# Side-chain changes in a nanobody against a DUF985 domain-containing protein

Target, a DUF985 domain-containing protein (possibly a single domain of it): MNEKNSEYWIKNLGLIPHPEGGYYKSTYDSNSIFSDSDMVDIGKKRKLYTSIYFLLRSEDISHFHRLKSDELWYYHGGSSLTVHVIDERGEYSELKLGLNIEQGEEPQVLVPKNSIFGSSVMEEGTFSLVGCMVSPGFDFEDFELFDQEELLKEYPQHEKIIRKIALQSK

Starting nanobody (VHH): QVQLVESGGGLVQAGGSLRLSCAASGSTSSIRTIGWYRQAPGKERELVAAIITLVDFPYYADSVKGRFTISRDNAKNTVYLQMNSLKPEDTAVYYCAALIGLSGKLYWGQGTQVTVSS

Predicted starting complex, target first:
């Protein structure tokens, strides 16, 4: 008996490829617009929040990128997912998104604004389906995608994970 | 250092088309995103279209989706903006901009005027 696989979810939720890797679809965004000069990092109007479905297969990588807003990740199904984070101080950590509490997984994790982060599925032959919410809401102007060469120049101490998660320079 | 030179602006009637070009020179291998902003008199610059160079991913502002097309010729280090079905609201100075390196700093061209008459 077959369980629902990644192909089922991609088709039935209408997911499309994400430029960082994996598959996504926008689900909800706020009708309210926020514009606050005190939020100096952004400097422009944004929706209060935006959210997506995000699906990552074992063979996919969500490559290292950066946003100017916090991003909450919510487990929905499939295997556990690891979020790889290089914070503003340049320190590396992992956030394990899943249901196995005894193994240090959490069903919900926060990626702080201005982190460089990506994700991968730990188990082979499977996938992870999650929700992601960004507040203030996602805007393309905030999205920065990095390659290995740039990241290695700044963070040579993190070479192993950068070579695994960042896009290769072409 | 990167230099960006725009061309292709001009006067066109509503419903018409123009193609803008942006020639990039210098240290072009470090450009992560390149595209077009526009600024009408008395307004802030706004992003119109861009390409993430690592994955050749195009982005379009909602106001231009379906009418404008961004493309890139890597051999010439040139980015194009094909603007179709132009409206008077598209009147602005159009600037080529490139996002360079890890700092996230934008580099700007000098701009080219697009004027759409009704």
């Amino acid at each position: 008996m077959n369980e629902k696989n990644s192909e089922y979810w991609i088709k039935n939720l209408g997911l499309i490829p994400h430029p960082e890797g994996g598959y996504y679809k926008s689900t909800y965004d706020s009708n309210s617009i926020f514009s606050d000069s005190d939020m100096v990092d952004i400097g422009k109007k944004r929706k209060l929040y935006t959210s997506i479905y995000f699906l990552l297969r074992s063979e996919d990588i969500s490559h290292f990128h950066r946003l100017k807003s916090d991003e909450l990740w919510y487990y929905h199904g499939g295997s556990s997912l690891t979020v790889h984070v290089i914070d503003e101080r340049g320190e590396y950590s992992e956030l394990k998104l899943g249901l196995n509490i005894e193994q240090g997984e959490e069903p919900q994790v926060l990626v702080p604004k201005n982190s460089i982060f990506g994700s991968s599925v730990m188990e082979e032959g499977t996938f992870s389906l999650v929700g992601c919410m960004v507040s203030p809401g996602f805007d393309f102007e905030d999205f920065e995608l990095f390659d290995q060469e740039e990241l290695l120049k700044e963070y040579p101490q993190h070479e192993k994970i950068i070579r695994k998660i960042a896009l290769q320079s072409k | 250092q990167v230099q960006l030179v725009e061309s292709g602006g001009g006067l066109v009637q509503a419903g018409g088309s123009l193609r803008l070009s942006c020639a990039a020179s210098g240290s072009t291998s470090s450009i992560r995103t390149i595209g077009w902003y526009r600024q009408a008199p008395g307004k802030e610059r706004e992003l119109v279209a861009a390409i993430i160079t690592l994955v050749d991913f195009p982005y379009y502002a909602d106001s231009v989706k379906g009418r404008f097309t961004i493309s890139r010729d890597n051999a010439k280090n040139t980015v194009y903006l094909q603007m179709n079905s132009l409206k008077p609201e598209d009147t602005a100075v159009y600037y080529c901009a490139a996002l360079i390196g890890l700092s996230g700093k934008l580099y700007w061209g000098q701009g080219t005027q697009v004027t759409v008459s009704s």

Residues are numbered sequentially along each chain, not by an antibody scheme. The target site combined nonpolar residues (Pro19, Phe140, Phe143, Leu145, Phe146, Leu167), all in loops, with acidic ones (Glu141, Glu144, Asp147, Glu150, Glu154).

In the starting binder, CDR2 residues Ile52, Leu54, Val55, Phe57 and Tyr59 covered the nonpolar patch. Arg32 in CDR1 formed a salt bridge with target Glu150, and Leu102 in CDR3 lay against target Phe146, Glu150 and Glu154. All structures and outcomes here were computed, and none was measured experimentally.

## 1. I52R

I52R gave a large predicted loss relative to the starting design. Ile52 had rested on target Phe140, Phe143 and Leu145, whereas the arginine variant could not be placed reliably. A long, charged side chain was probably ill suited to these nonpolar neighbours.

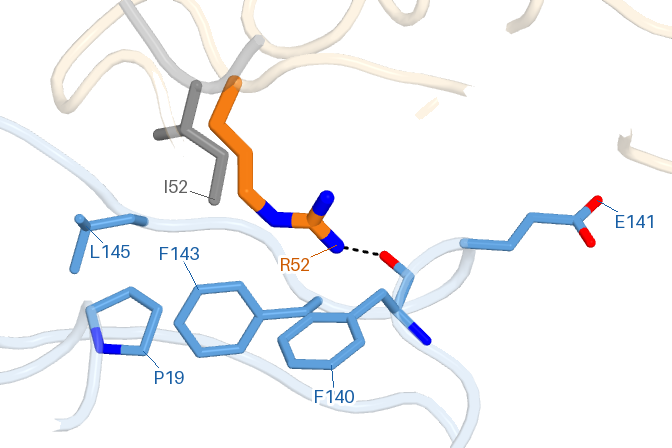
I52R near target Phe140, Phe143 and Leu145, with the old side chain in gray, the new one in orange and target residues in blue. Here and below, any dashes link polar atoms that lie close in one sampled model; some don't hold up in repeat predictions, and the text doesn't count them.

## 2. F57Y/L99R

The modelled interface improved with F57Y/L99R, and this design became the incumbent, or running best. Tyr57 kept the ring contacts with target Pro19 and Phe140. In CDR3, Leu99 had only grazed target Glu144, while Arg99 lay against it and hydrogen-bonded to the backbone of Glu141 and Phe143. Binder Leu47 and Ala50 lost contact with target Phe140, and Leu102 its packing against target Glu150. A positive hydrogen-bond donor plausibly suited this acidic stretch, but neither change was tested alone.

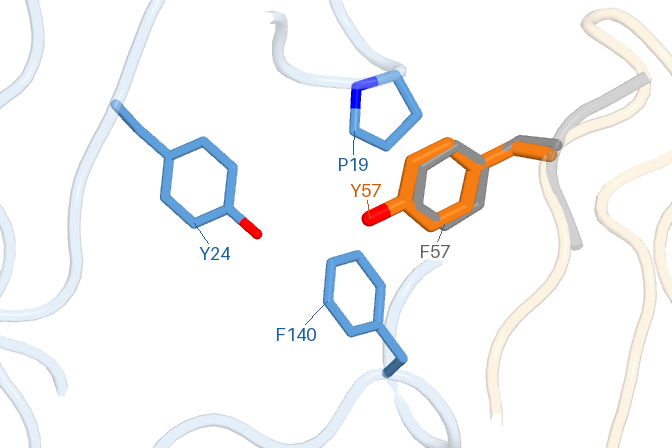
F57Y beside target Pro19, Tyr24 and Phe140.

## 3. V55P

V55P was predicted to be very harmful. Val55 had contacted target Pro19, Leu145 and Leu167, and no dependable binding geometry emerged with proline. Proline restricts the backbone and lacks an amide hydrogen, so it may have distorted CDR2.

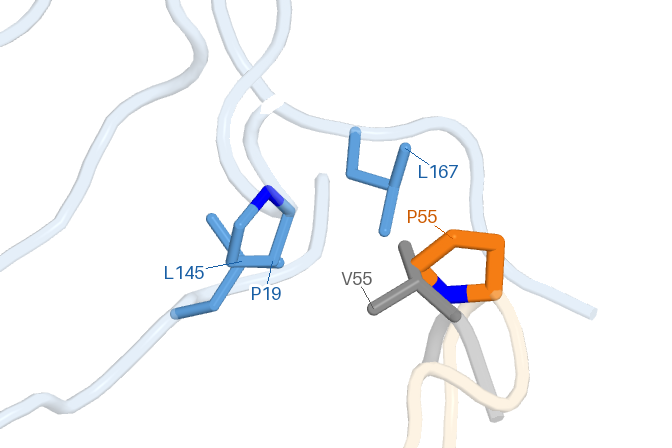
V55P with target Pro19, Leu145 and Leu167.

## 4. R99Q/L102N

Predicted affinity decreased sharply with R99Q/L102N. Gln99 lost the arginine's hydrogen bonds and only brushed target Glu141. Leu102 had packed against target Phe146, Leu151 and Glu154, with backbone hydrogen bonds to Arg66 and Glu150, but Asn102 made only faint contacts. Both CDR3 positions loosened, as did parts of CDR2, so the loss could not be assigned to one change.

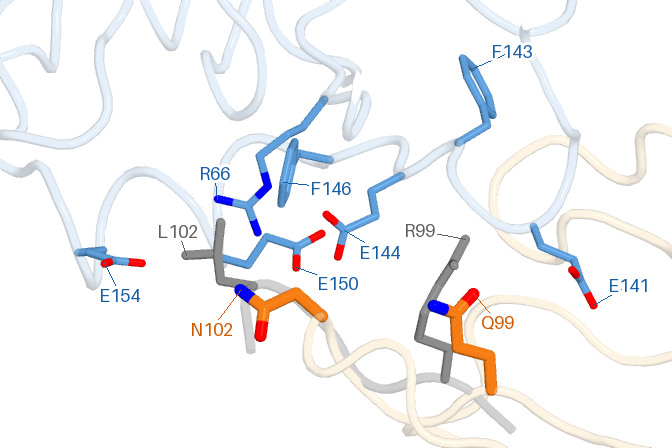
R99Q/L102N among target Arg66, Glu141, Phe143, Glu144, Phe146 and Glu150.

## 5. L102W/G104R

L102W/G104R produced a predicted loss. Trp102 retained the leucine's packing partners and reached target Ile116 and Arg66, but the backbone hydrogen bonds disappeared. Where Gly104 had hardly met the target, Arg104 formed a salt bridge with its Glu144 and a hydrogen bond with its Asn114, while sitting close to its positive Arg66. Charge repulsion or the lost backbone bonds may have outweighed the added contacts.

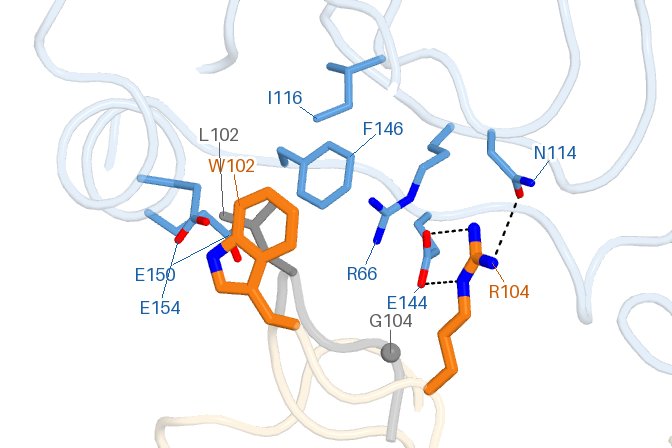
L102W/G104R near target Arg66, Asn114, Ile116, Glu144 and Phe146.

## 6. R32K

The modelled interface deteriorated with R32K. In the incumbent, Arg32 formed salt bridges with target Asp147 and Glu150. Lys32 kept the Glu150 bridge and engaged target Phe146 and the Leu145 backbone, while binder Tyr57 and Leu102 lost contacts. Charge alone seemed insufficient, perhaps because arginine's broad guanidinium group spans neighbouring carboxylates better than an amine does.

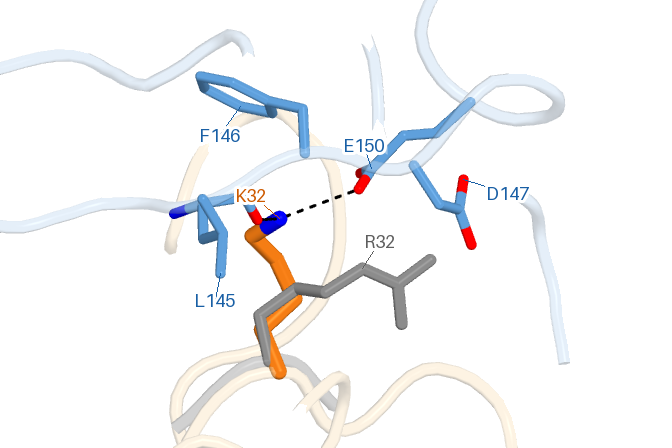
R32K beside target Leu145, Phe146, Asp147 and Glu150.

## 7. R32W/I52V

A large predicted loss followed R32W/I52V. Trp32 exchanged the salt bridges for packing against target Leu145, Phe146 and Glu150. The shorter Val52 touched target Phe140 and Leu145 but no longer Pro19 or Phe143. Lost charge pairing and poorer filling of the nonpolar patch could each have contributed.

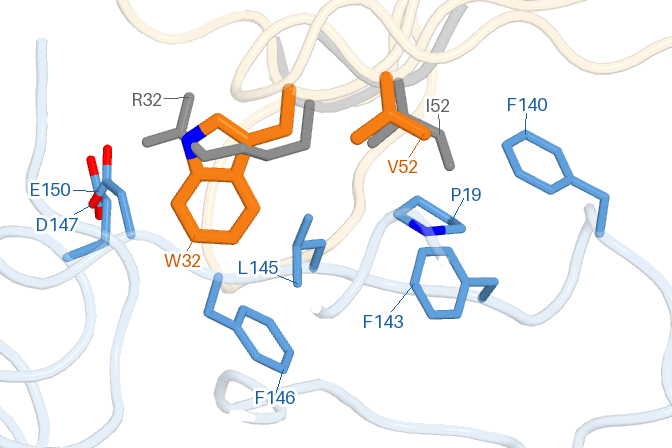
R32W/I52V with target Pro19, Phe140, Phe143, Leu145, Asp147 and Glu150.

## 8. L102D

L102D was predicted to be harmful. Asp102 gave up the leucine's backbone hydrogen bonds and its contacts with target Phe146, Leu151 and Glu154, scarcely reaching Glu150. A short carboxylate offers little nonpolar surface and was probably repelled by the target's glutamates.

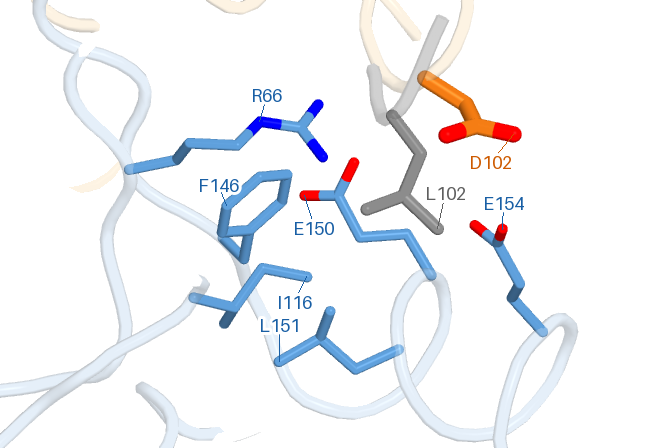
L102D near target Phe146, Glu150, Leu151 and Glu154.

## 9. Y57G

With Y57G, predicted affinity decreased greatly. Glycine removed the ring that had covered target Pro19 and Phe140, and the binder's position became uncertain. Lost packing, a more flexible CDR2, or both could account for this.

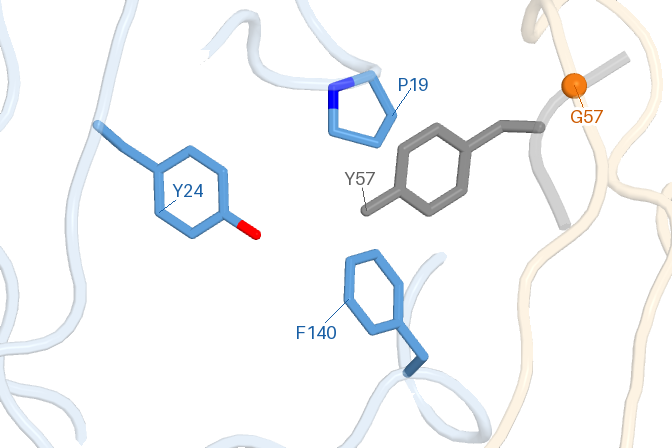
Y57G beside target Pro19, Tyr24 and Phe140.

## 10. R32S/L102R

The modelled interface deteriorated severely with R32S/L102R. Ser32 made no lasting contact in place of the arginine's salt bridges. Arg102 paired with target Glu154 and lay against Phe146 and Glu150, but approached the like-charged Arg66 and lacked the former backbone bonds. CDR2 contacts also thinned. The new salt bridge apparently could not offset these combined costs.

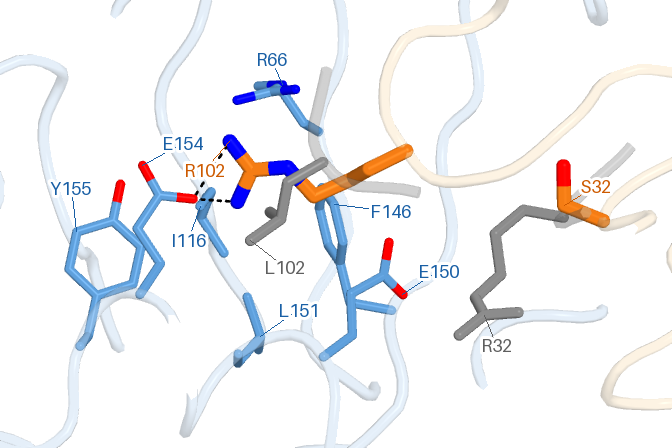
R32S/L102R with target Arg66, Phe146, Glu150 and Glu154.

## 11. V55T/R99W

V55T/R99W led to a predicted loss. Threonine resembles valine in shape but is more polar, and Thr55 only skimmed target Pro19, Leu145 and Leu167. Trp99 lost the arginine's bonds to the target backbone and merely grazed Glu141. Either change could have been responsible.

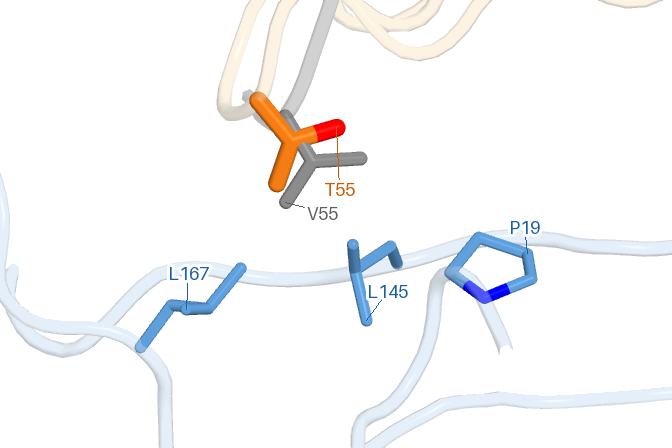
V55T near target Pro19, Leu145 and Leu167.

## 12. R99H

Predicted affinity decreased with R99H. His99 stayed near target Glu141, Phe143 and Glu144, without the arginine's hydrogen bonds or close packing. This single change suggested that position 99 benefited from reach or positive charge, since histidine is shorter and mostly neutral.

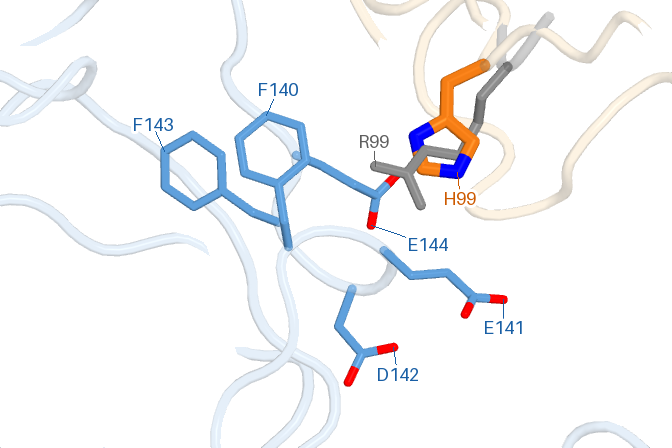
R99H beside target Glu141, Phe143 and Glu144.

## 13. R99I/L102V

R99I/L102V was predicted to be harmful. Ile99, whose side chain cannot donate hydrogen bonds, made only marginal contact with target Glu144. Val102 kept the backbone bond to target Arg66 and touched Phe146 and Glu150, but fell short of Leu151 and Glu154. Both replacements were shorter, and their effects were not separated.

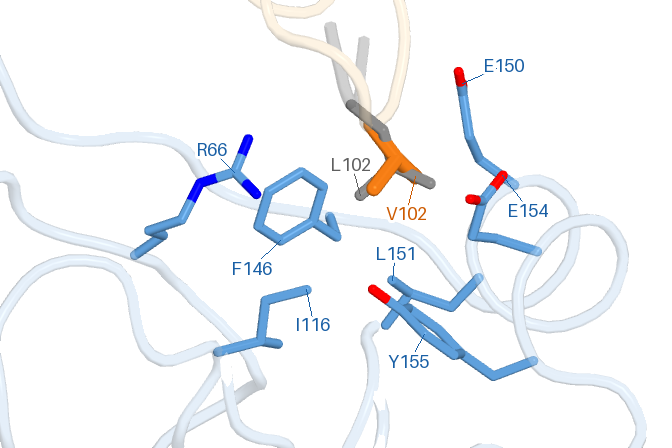
L102V among target Arg66, Phe146, Glu150, Leu151 and Glu154.

## 14. V55Y

V55Y caused a large predicted loss. No trustworthy arrangement of the complex was obtained, so there were no new contacts to interpret. The space valine occupied between target Pro19, Leu145 and Leu167 may have been too small for a phenol ring.

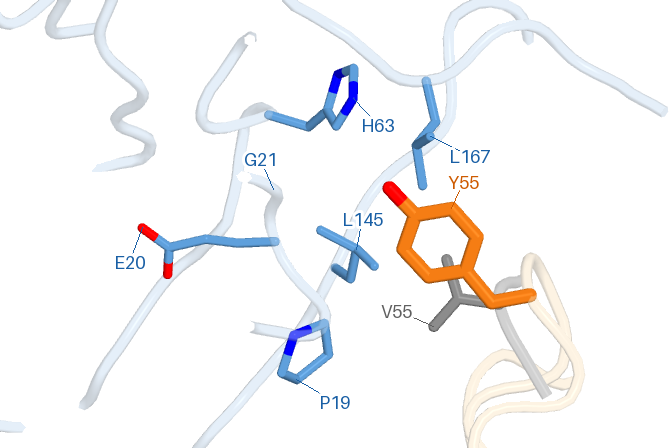
V55Y with target Pro19, His63, Leu145 and Leu167.

## 15. I52L

I52L was predicted to be helpful and joined F57Y/L99R in the new incumbent. Leu52 kept the contacts with target Pro19 and Phe143 and exchanged Leu145 for Phe140, while binder Val55 lost its contact with target Pro19. Moving the side-chain branch outward preserved size and hydrophobicity, and may have given a better fit against the aromatic rings.

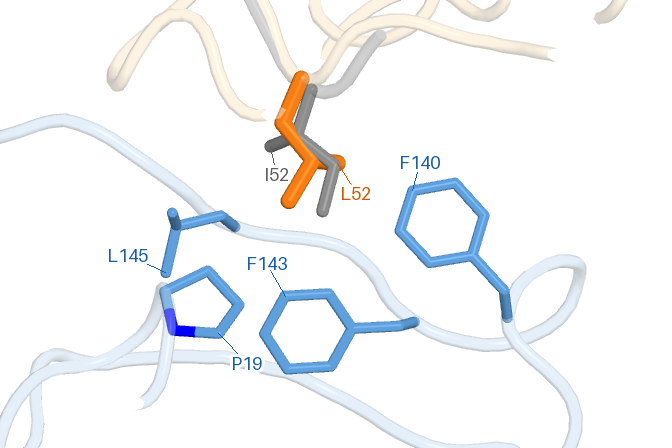
I52L near target Pro19, Phe140, Phe143 and Leu145.

## 16. V55I/R99K

V55I/R99K was predicted to be harmless but brought no clear gain, so the incumbent stayed. Ile55 added target Pro19 to the valine's Leu145 and Leu167 contacts, although binder Leu52 lost Pro19. Arg99 had only lightly touched target Glu141 and Glu144 in this incumbent, whereas Lys99 bonded to the Glu141 backbone and lay against Glu144. Both changes conserved side-chain character, which probably explained why the pair was tolerated.

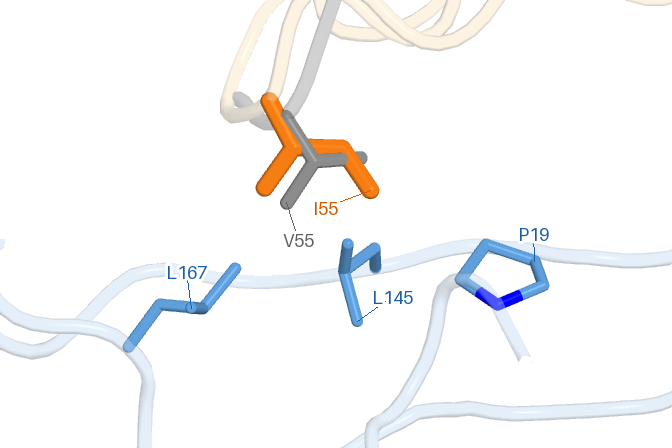
V55I beside target Pro19, Leu145 and Leu167.

## 17. G101L

The modelled interface deteriorated greatly with G101L. Gly101 in CDR3 had lightly contacted target Glu144, Phe146 and Glu150. Leu101 pressed against Glu150, and its neighbour Leu102 lost both its backbone bond to that residue and its packing against target Leu151. The added bulk may have displaced the loop or prevented a conformation that needs glycine.

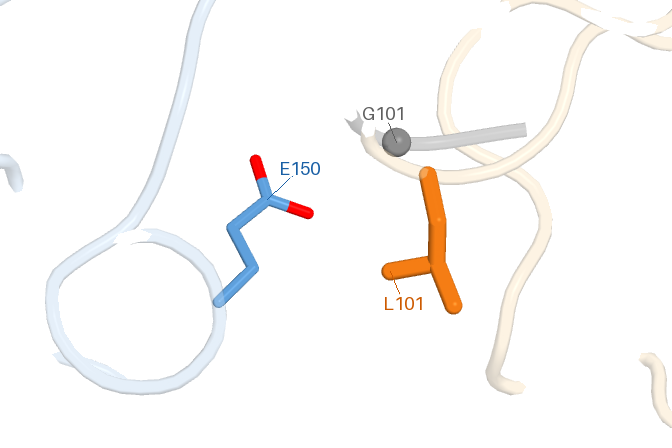
G101L with target Glu150.

## 18. L52K

Predicted affinity decreased steeply with L52K. Lys52 still lay against target Phe140 and Phe143 and hydrogen-bonded to their backbone, but lost Pro19. Those bonds probably did not repay the cost of burying a charge, consistent with the earlier arginine at this position.

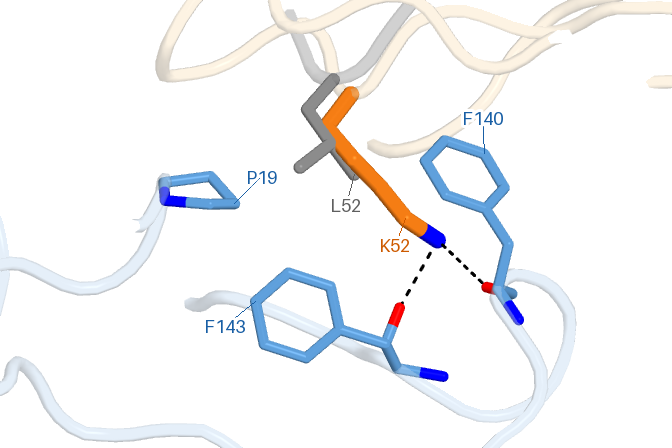
L52K near target Pro19, Phe140 and Phe143.

## The resulting design and what the target favors

Best design overall: QVQLVESGGGLVQAGGSLRLSCAASGSTSSIRTIGWYRQAPGKERELVAAILTLVDYPYYADSVKGRFTISRDNAKNTVYLQMNSLKPEDTAVYYCAARIGLSGKLYWGQGTQVTVSS

This design carried I52L/F57Y/L99R and showed a large predicted gain over the start, with a confidently modelled interface.

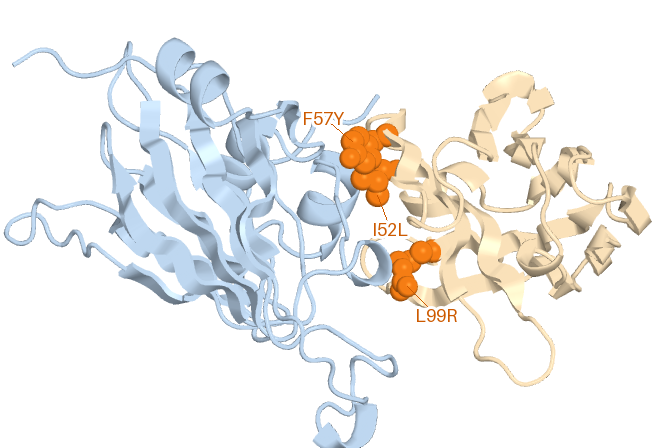
The whole final complex, with the target in pale blue, the binder in pale orange and the side chains of I52L/F57Y/L99R as orange spheres.

The predictions favor a largely nonpolar CDR2 over the target's Pro19, Phe140, Phe143 and Leu145 patch: leucine at 52, a small aliphatic residue at 55 and an aromatic ring at 57. Binder Leu54 and Tyr59, and framework Tyr37, Arg45 and Leu47, also contacted the target but were never varied.

Outside CDR2, they favor Arg32 bridging target Asp147 and Glu150, and Gly101 followed by Leu102 against target Phe146 and Leu151. Position 99 appears to prefer a long, positive side chain, although Arg99 was not a firm contact in the final model and lysine was tested only alongside V55I.

The predictions disfavor positive charge at 52, proline or a bulky ring at 55, glycine at 57, bulk at 101 and an acid at 102. Designs that placed an arginine near target Arg66 also fared worse, though each carried another change. Added contacts often brought no predicted gain when existing salt bridges or backbone hydrogen bonds were lost.